# Mutational analysis of a minibinder against an IPExxxVDY family protein

The target is an IPExxxVDY family protein from Crocinitomicaceae, possibly a single domain of it.

Target sequence: MSKQKRHVLSLETAIDFELIGICSHHSDYRLAWGINKILGLELTKSEEPFVIQSKKGSIVSQHSFHVFIDEVDHMEWYLIKNKSEGKFLIPEKNQIDYFLILRENILHELDDLLDKLRESNSVMAAYIFEATAIPSAELIIFE

Starting binder sequence: QDFDEDETRELKEAYIEIVRELLRYIFEKMRQLEENNDSDDEEARRNTERELQYLERVRIYLLRLLRRLRRERRAAQ

This is the structural model for those sequences.
């Protein structure tokens, strides 16, 4: 009977993504279209919301999002709206309208991505955030 | 100490590239194992699953390392 057995079971909560914040006055469809054009992606709106659960498993919030699973480069891209019905995906960054999240990112330098994103008419500002420095980011779990 | 700064940057770039190459190799190996996991032999399927689990752990470690190295490079610029 060891505490380490329980810690091993919770390793799946480790941050496994890179996080870009985007300020935009455009709708999610307009922003996704702009990002698709400038980065060559195929972000499409998910029929199911992105769900944030508390550590006890109760639903905290639900957010509309677009997703692109790149089978050529084996990356996952998520564009997730921060605010939904008075709740935030990442409350510590409540001035951010959308998050662009990359999983399995072998190819892209984030600074180069920011430069490209800033060329889009839909992007007022873009920032790299260190998700490991944001407490609520631990609740962002990809299945 | 100027020699340390240039040498450190070059070594960091080489390390990042090596980690990226290892990740590409591991991904291709995992893909091949997944394609071959239609064997009639149940023990062979279990062995393949164990190997995939090991490669997954290595991949997770290397992706975390790559993110750390890139973060450190950004901070040094």
């Amino acid at each position: 009977m060891s505490k380490q057995k329980r810690h091993v079971l919770s390793l799946e909560t480790a941050i496994d993504f890179e996080l870009i914040g985007i300020c935009s006055h455009h709708s999610d469809y307009r922003l996704a279209w702009g990002i698709n054009k400038i980065l060559g992606l195929e972000l499409t709106k998910s029929e199911e919301p992105f769900v944030i659960q508390s550590k006890k498993g109760s639903i905290v919030s639900q957010h509309s999002f677009h997703v692109f699973i790149d089978e050529v480069d084996h990356m996952e891209w998520y564009l997730i709206k921060n605010k939904s019905e008075g709740k935030f995906l990442i409350p510590e960054k409540n001035q951010i309208d959308y998050f662009l999240i990359l999983r399995e990112n072998i190819l892209h330098e984030l600074d180069d991505l920011l430069d490209k994103l800033r060329e889009s008419n839909s992007v007022m500002a873009a920032y790299i955030f260190e998700a490991t420095a944001i407490p609520s980011a631990e609740l962002i779990i990809f299945e | 100490q100027d020699f340390d700064e240039d040498e450190t940057r070059e070594l960091k770039e080489a390390y990042i590239e090596i980690v990226r190459e290892l990740l590409r190799y591991i991904f291709e190996k995992m893909r091949q194992l997944e394609e071959n996991n239609d064997s009639d032999d149940e023990e062979a399927r279990r062995n393949t699953e164990r190997e995939l689990q090991y490669l997954e752990r290595v991949r997770i470690y290397l992706l975390r390392l790559l993110r750390r190295l890139r973060r450190e490079r950004r901070a040094a610029q």

None of these binders has been made or tested, and all structures and binding effects are predictions.

1. Our calculations indicate that mutating the binder's Arg67 to Asp strongly disfavors complex formation. In the parent, here the starting design, Arg67 on helix 2 hydrogen-bonds to the backbone of target Ile15 and packs against Asp16 and Glu18. The variant yields no reliable binding geometry, plausibly because a short, negative side chain cannot donate that bond and is repelled by the two acids.

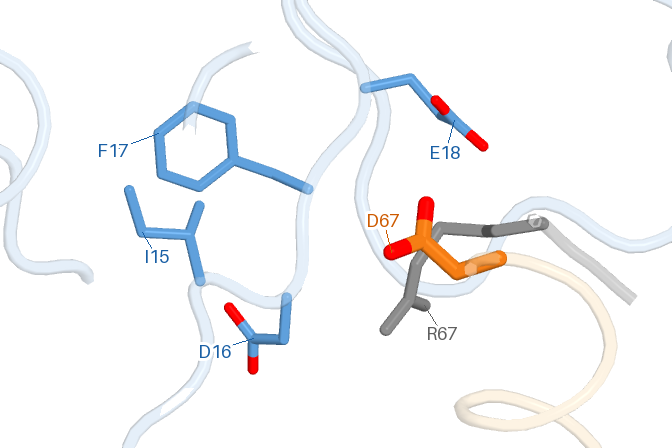
Arg67 to Asp near target Ile15, Asp16 and Glu18, with the old side chain gray, the new one orange and target residues blue. In every panel, a dashed line is a polar contact in that particular model; the discussion ignores those that don't recur across predictions.

2. With Phe27 to Trp, Arg73 to Lys and Arg74 to Gln, the binder's predicted hold is far looser than the parent's. Phe27, on helix 1, rests against target His74. On helix 2, Arg73 forms a salt bridge with target Glu109, while Arg74 pairs with Glu130 and packs against Asp111 and Ile128. The variant cannot be placed with confidence, and the mutations' separate effects are unresolved.

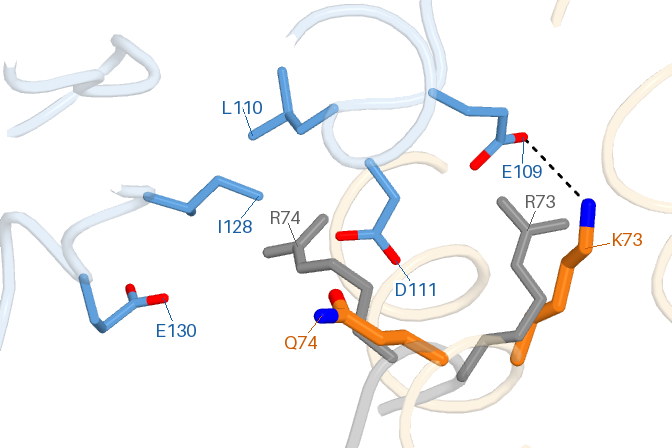
Arg74 to Gln and Arg73 to Lys, with target Glu109, Asp111, Ile128 and Glu130.

3. The Arg70 to Ser variant is predicted to be a much worse binder. Arg70, on helix 2, grips a target loop through hydrogen bonds to the backbone of Asn105 and Ile106 and a salt bridge with Glu109. Serine is uncharged and probably too short to replace these links, and no dependable arrangement of the complex emerges.

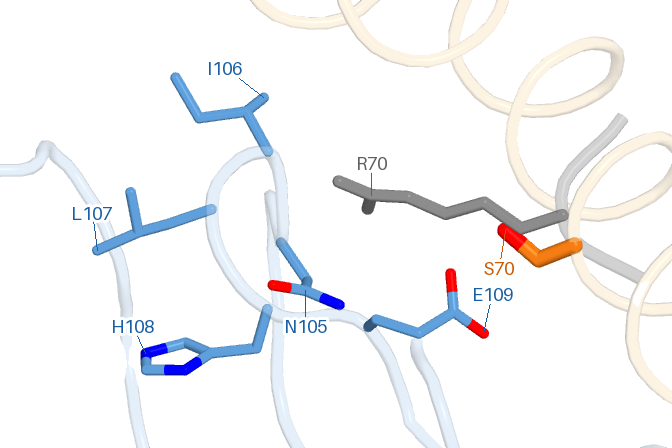
Arg70 to Ser beside the target segment from Asn105 to Glu109.

4. For Leu23 to Met, the prediction is reduced binding. Both side chains pack from helix 1 against target Ile106, and the binder's Leu66 now joins them. These contacts do not explain the decline, although flexible methionine may fit less snugly than branched leucine.

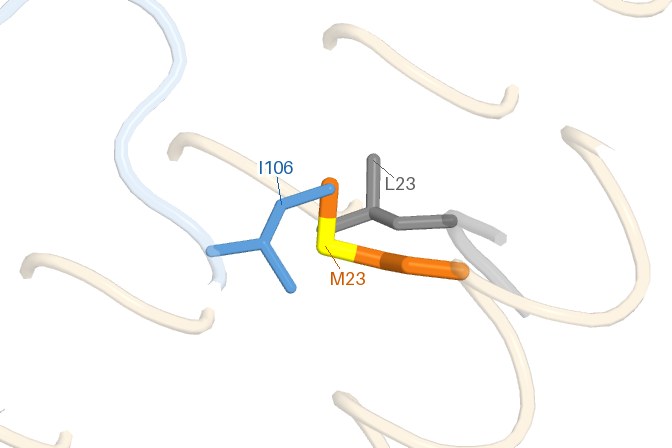
Leu23 to Met, with target Ile106.

5. Arg70 to Phe in the binder is expected to weaken binding. The ring lies along target residues Ile106 to Glu109 but cannot reproduce arginine's hydrogen bonds or salt bridge. The binder shifts: its Arg20 reaches target Leu107, and its Arg24 engages Asp73 and Ile106. However, its Arg67 lets go of target Ile15 and Asp16, and its Arg71 stops packing against Glu130. The added packing appears to be a poor exchange for the polar anchors.

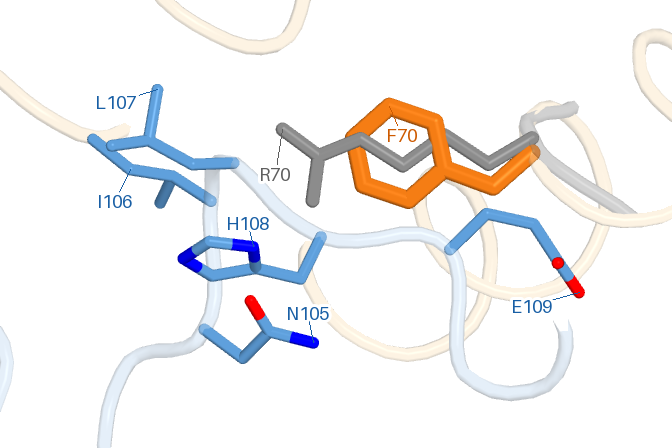
Arg70 to Phe near target Asn105 to Glu109, with the old binder superposed on the new pose.

6. Our calculations indicate that Arg74 to Leu strongly disfavors association. Leucine could in principle suit target Ile128, but it offers no charge to the neighboring Glu130 and Asp111. The variant has no credible bound position, suggesting that hydrophobic contact alone is insufficient here.

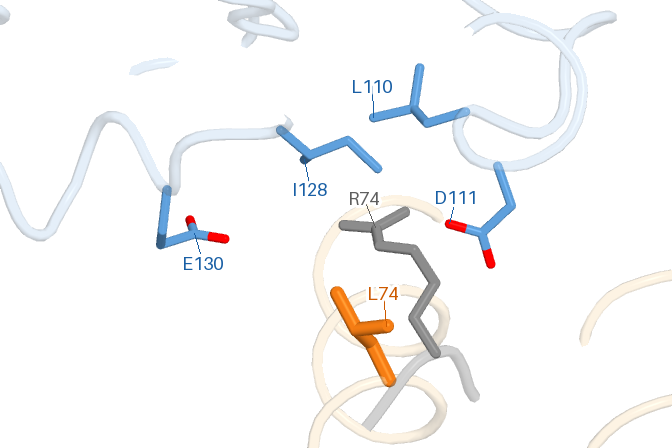
Arg74 to Leu, with target Leu110, Asp111, Ile128 and Glu130.

7. Judged against the parent, the Arg24 to Leu variant has a firmer predicted hold. Arginine at this helix 1 position only grazes target Ile106, whereas leucine packs against both Ile106 and Leu107. A nonpolar side chain probably covers this hydrophobic patch more effectively. The variant becomes the parent.

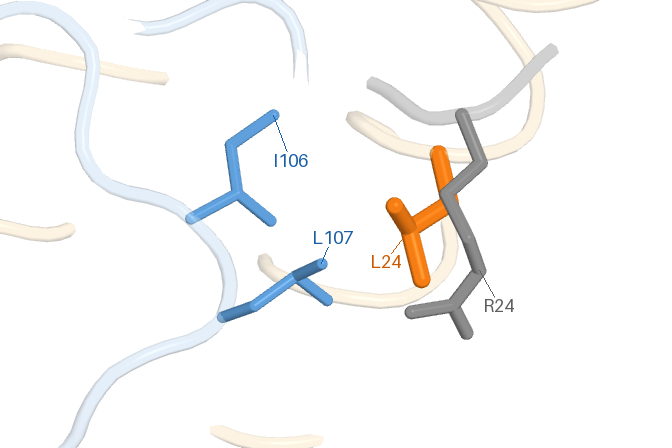
Arg24 to Leu, with target Ile106 and Leu107.

8. Combining Leu52 to Tyr, Arg64 to Leu and Arg67 to Ala on helix 2 gives what is predicted to be a far poorer binder. Ala67 keeps none of arginine's contacts with target Ile15, Asp16 and Glu18. The binder repositions, and two previously unengaged sites meet the target, Leu64 at Asp16 and Tyr52 faintly at Ser2. Its Leu63 and Arg71 also gain packing on target Ile106 and Thr132, respectively. Losing Arg67 is a plausible cause, consistent with variant 1, but is not isolated here.

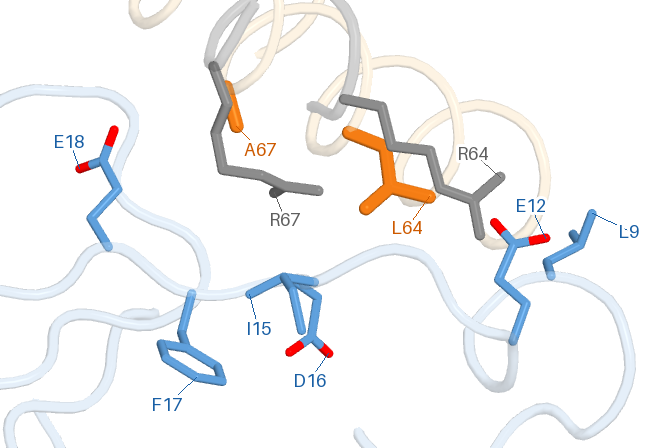
Arg67 to Ala and Arg64 to Leu, with target Glu12, Ile15, Asp16 and Glu18.

9. For Glu10 to Ala, the prediction is essentially unchanged binding. Neither side chain at this helix 1 position makes lasting contact with the target, which probably explains the indifference. The parent keeps Glu10.

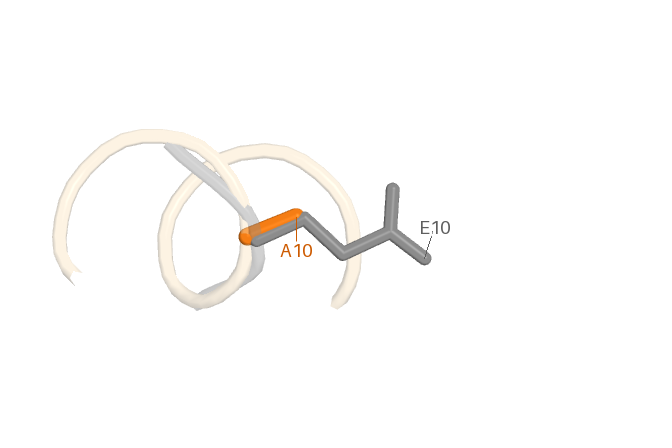
Glu10 to Ala, with no target residue near enough to be drawn.

10. Arg70 to Ile is expected to weaken binding. Isoleucine makes no persistent contact in place of arginine's links to target Asn105, Ile106 and Glu109. The binder moves, and its Arg20 packs against Ile106 and takes up a salt bridge with Glu109. This apparently fails to compensate, as its Arg67 also leaves target Asp16 and its Arg74 loses the bridge to Glu130.

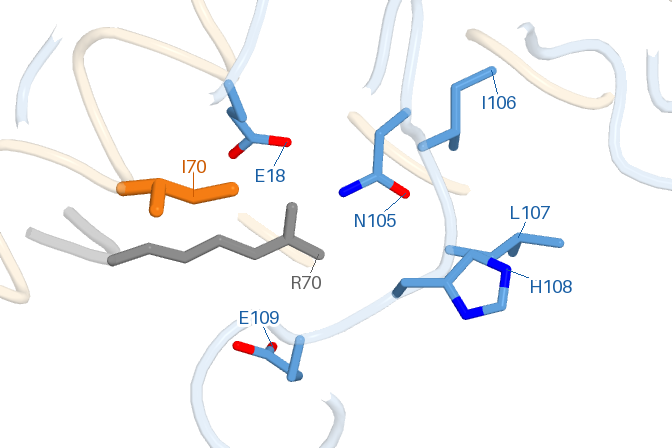
Arg70 to Ile, with target Glu18 and Asn105 to Glu109.

11. Our calculations indicate that Phe27 to Pro, Glu56 to Gln and Leu63 to Ala together strongly disfavor the complex. Pro27 gives up the contact with target His74, and Ala63, on helix 2, gives up packing against Glu104. Position 56 is unengaged before and after. Proline may also distort helix 1, but the loss cannot be assigned to any one mutation.

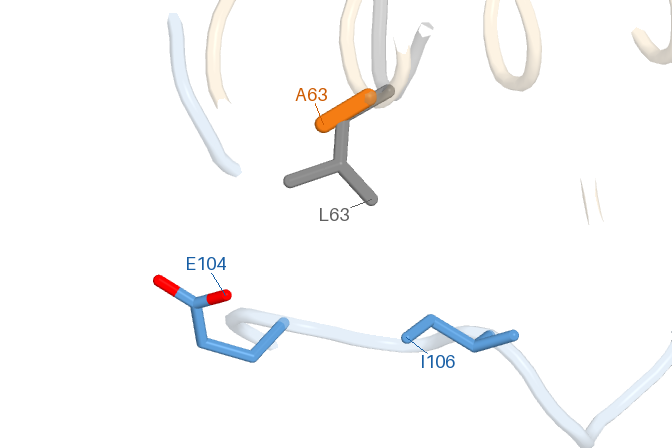
Leu63 to Ala, with target Glu104 and Ile106.

12. With Phe27 to Lys, Leu63 to Gln and Arg71 to Tyr, the modelled hold is looser than the parent's. Lys27 trades packing on target His74 for a hydrogen bond to its backbone and a salt bridge with Glu104. Gln63 stays against Glu104 and bonds to the Asn105 backbone, while Tyr71 packs on Glu130 as arginine did. Elsewhere, binder Arg64 engages target Ala14 and Asp16, and binder Arg20 packs on Ile106, but binder Arg74 loses its bridge to Glu130. The new polar bonds may not repay the cost of shedding water, though the contacts give no clear explanation.

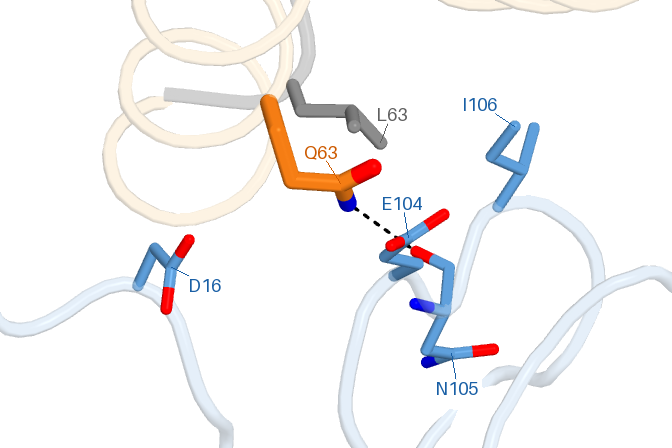
Leu63 to Gln, with target Asp16, Glu104, Asn105 and Ile106.

13. The Arg20 to Trp variant is predicted to bind much more poorly. In the parent, Arg20 reaches from helix 1 to hydrogen-bond with the backbone of target Ile106. Tryptophan leaves the binder's placement uncertain, perhaps because its rigid bulk cannot follow the path of a slender, flexible side chain.

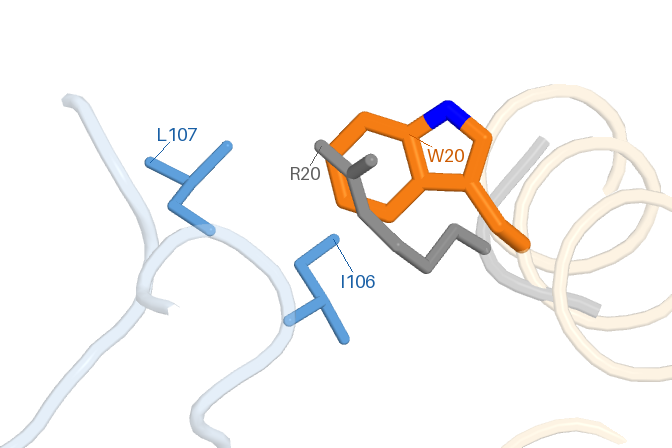
Arg20 to Trp, with target Ile106 and Leu107.

14. For Arg70 to Val, the prediction is reduced binding. Valine merely brushes target Glu18, and the links from this position to Asn105, Ile106 and Glu109 disappear. As the binder shifts, its Arg20 again engages Ile106 and Glu109, and its Arg71 bridges to Glu130. Together with serine, phenylalanine and isoleucine, this suggests that position 70 needs arginine's combination of reach, charge and hydrogen bonding.

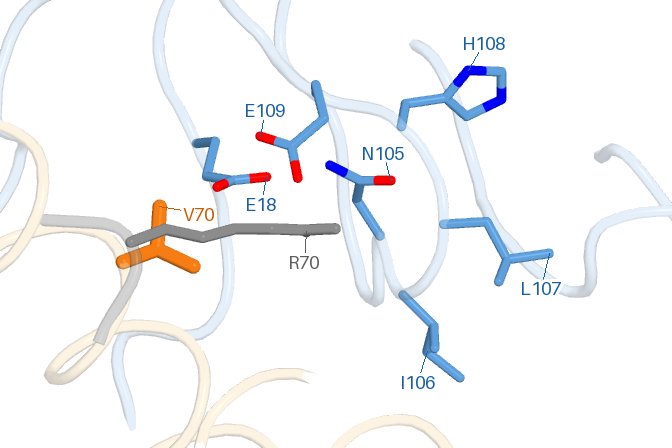
Arg70 to Val, with target Glu18 and Asn105 to Glu109.

15. Arg74 to Met is expected to weaken binding greatly. Methionine preserves the packing against target Ile128 but loses the salt bridge with Glu130, which pairs with the binder's Arg71 instead. As with leucine, the result points to a need for positive charge at this position.

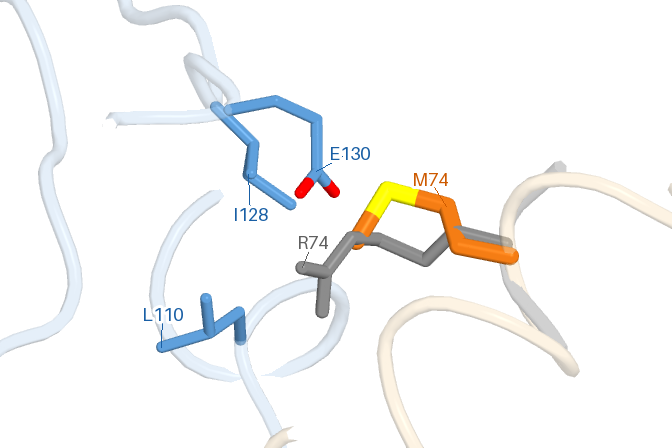
Arg74 to Met, with target Leu110, Ile128 and Glu130.

16. Our calculations indicate that Phe27 to Val favors complex formation. Both residues pack against target His74, so the contacts do not account for the gain. The smaller side chain may simply fit with less crowding. Val27 is carried forward alongside Leu24 in the new parent.

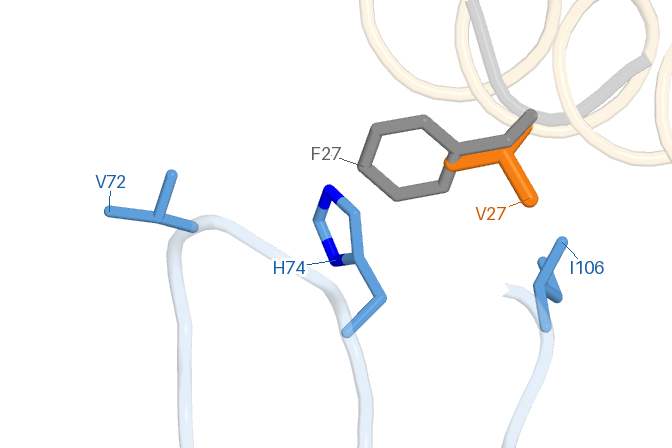
Phe27 to Val, with target Val72, His74 and Ile106.

17. Judged against this parent, the Arg73 to Lys variant has a looser predicted hold. The salt bridge with target Glu109 dwindles to a marginal contact even though the charge is conserved. Arginine's greater length and broad guanidinium group are probably needed to reach that carboxylate.

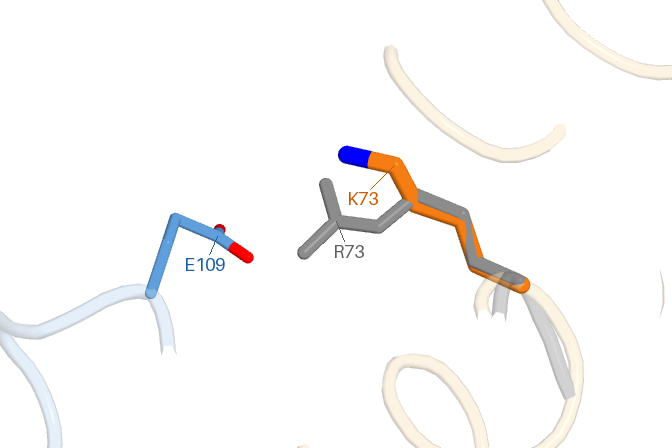
Arg73 to Lys, with target Glu109.

18. The variant combining Arg20 to Lys, Arg57 to Ile and Arg59 to Lys is predicted to be a better binder. Lys20 packs against target Ile106, as arginine does in this parent, and Lys59 on helix 2 preserves a salt bridge with Glu104. Position 57 remains unengaged. The binder's Leu66 gains packing on Ile106, while its Glu56 approaches the like-charged Glu104. The added packing may help, but no single mutation can be credited, and all three are retained.

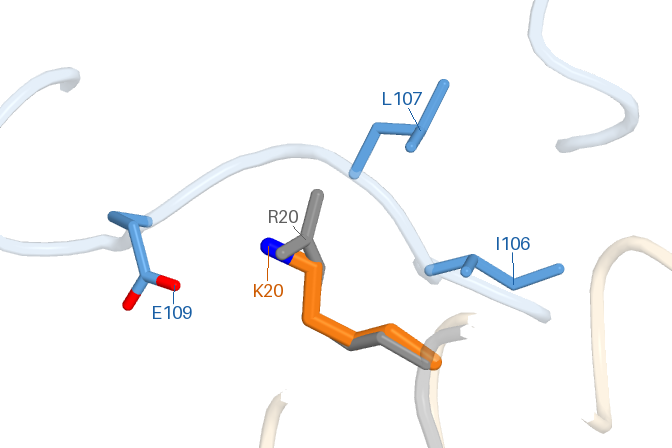
Arg20 to Lys, with target Ile106, Leu107 and Glu109.

Variant 18 is the best design overall and is predicted, with a confidently modelled interface, to bind far better than the starting sequence. It carries Lys20, Leu24, Val27, Ile57 and Lys59.

Final binder sequence: QDFDEDETRELKEAYIEIVKELLLYIVEKMRQLEENNDSDDEEARRNTERELQYLEIVKIYLLRLLRRLRRERRAAQ

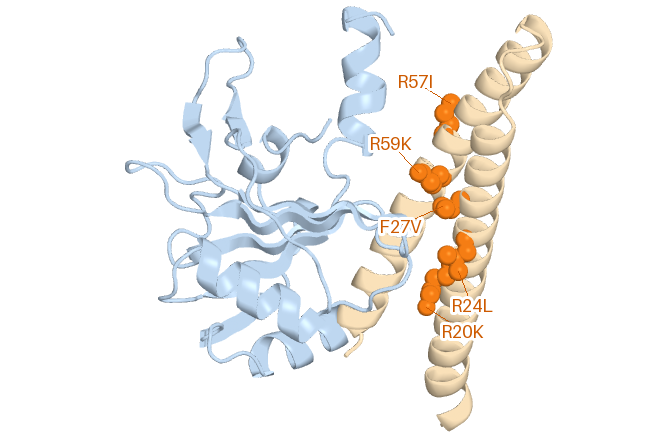
The final complex, with the target pale blue, the binder pale orange and side chains that differ from the start as orange spheres.

The predictions favor a binder that meets this target's acidic surface with arginines on helix 2. Arg67 serves target Ile15, Asp16 and Glu18, Arg70 binds the Asn105 and Ile106 backbone and Glu109, and Arg73 also pairs with Glu109. Arg74 is strongly preferred over leucine or methionine, although in the final model it only packs on target Ile128, leaving Glu130 to Arg71. Binder Arg64 and Lys59 add salt bridges to target Glu12 and Glu104.

Around target Ile106 and Leu107, the predictions favor aliphatic packing from binder Leu23 and Leu24, supported by Leu66 and a long, flexible residue at position 20. A compact Val27 suits target His74, and binder Leu63 rests against Glu104. The changes to avoid are an acid at binder position 67, uncharged residues at 70 or 74, lysine at 73, methionine at 23 and tryptophan at 20.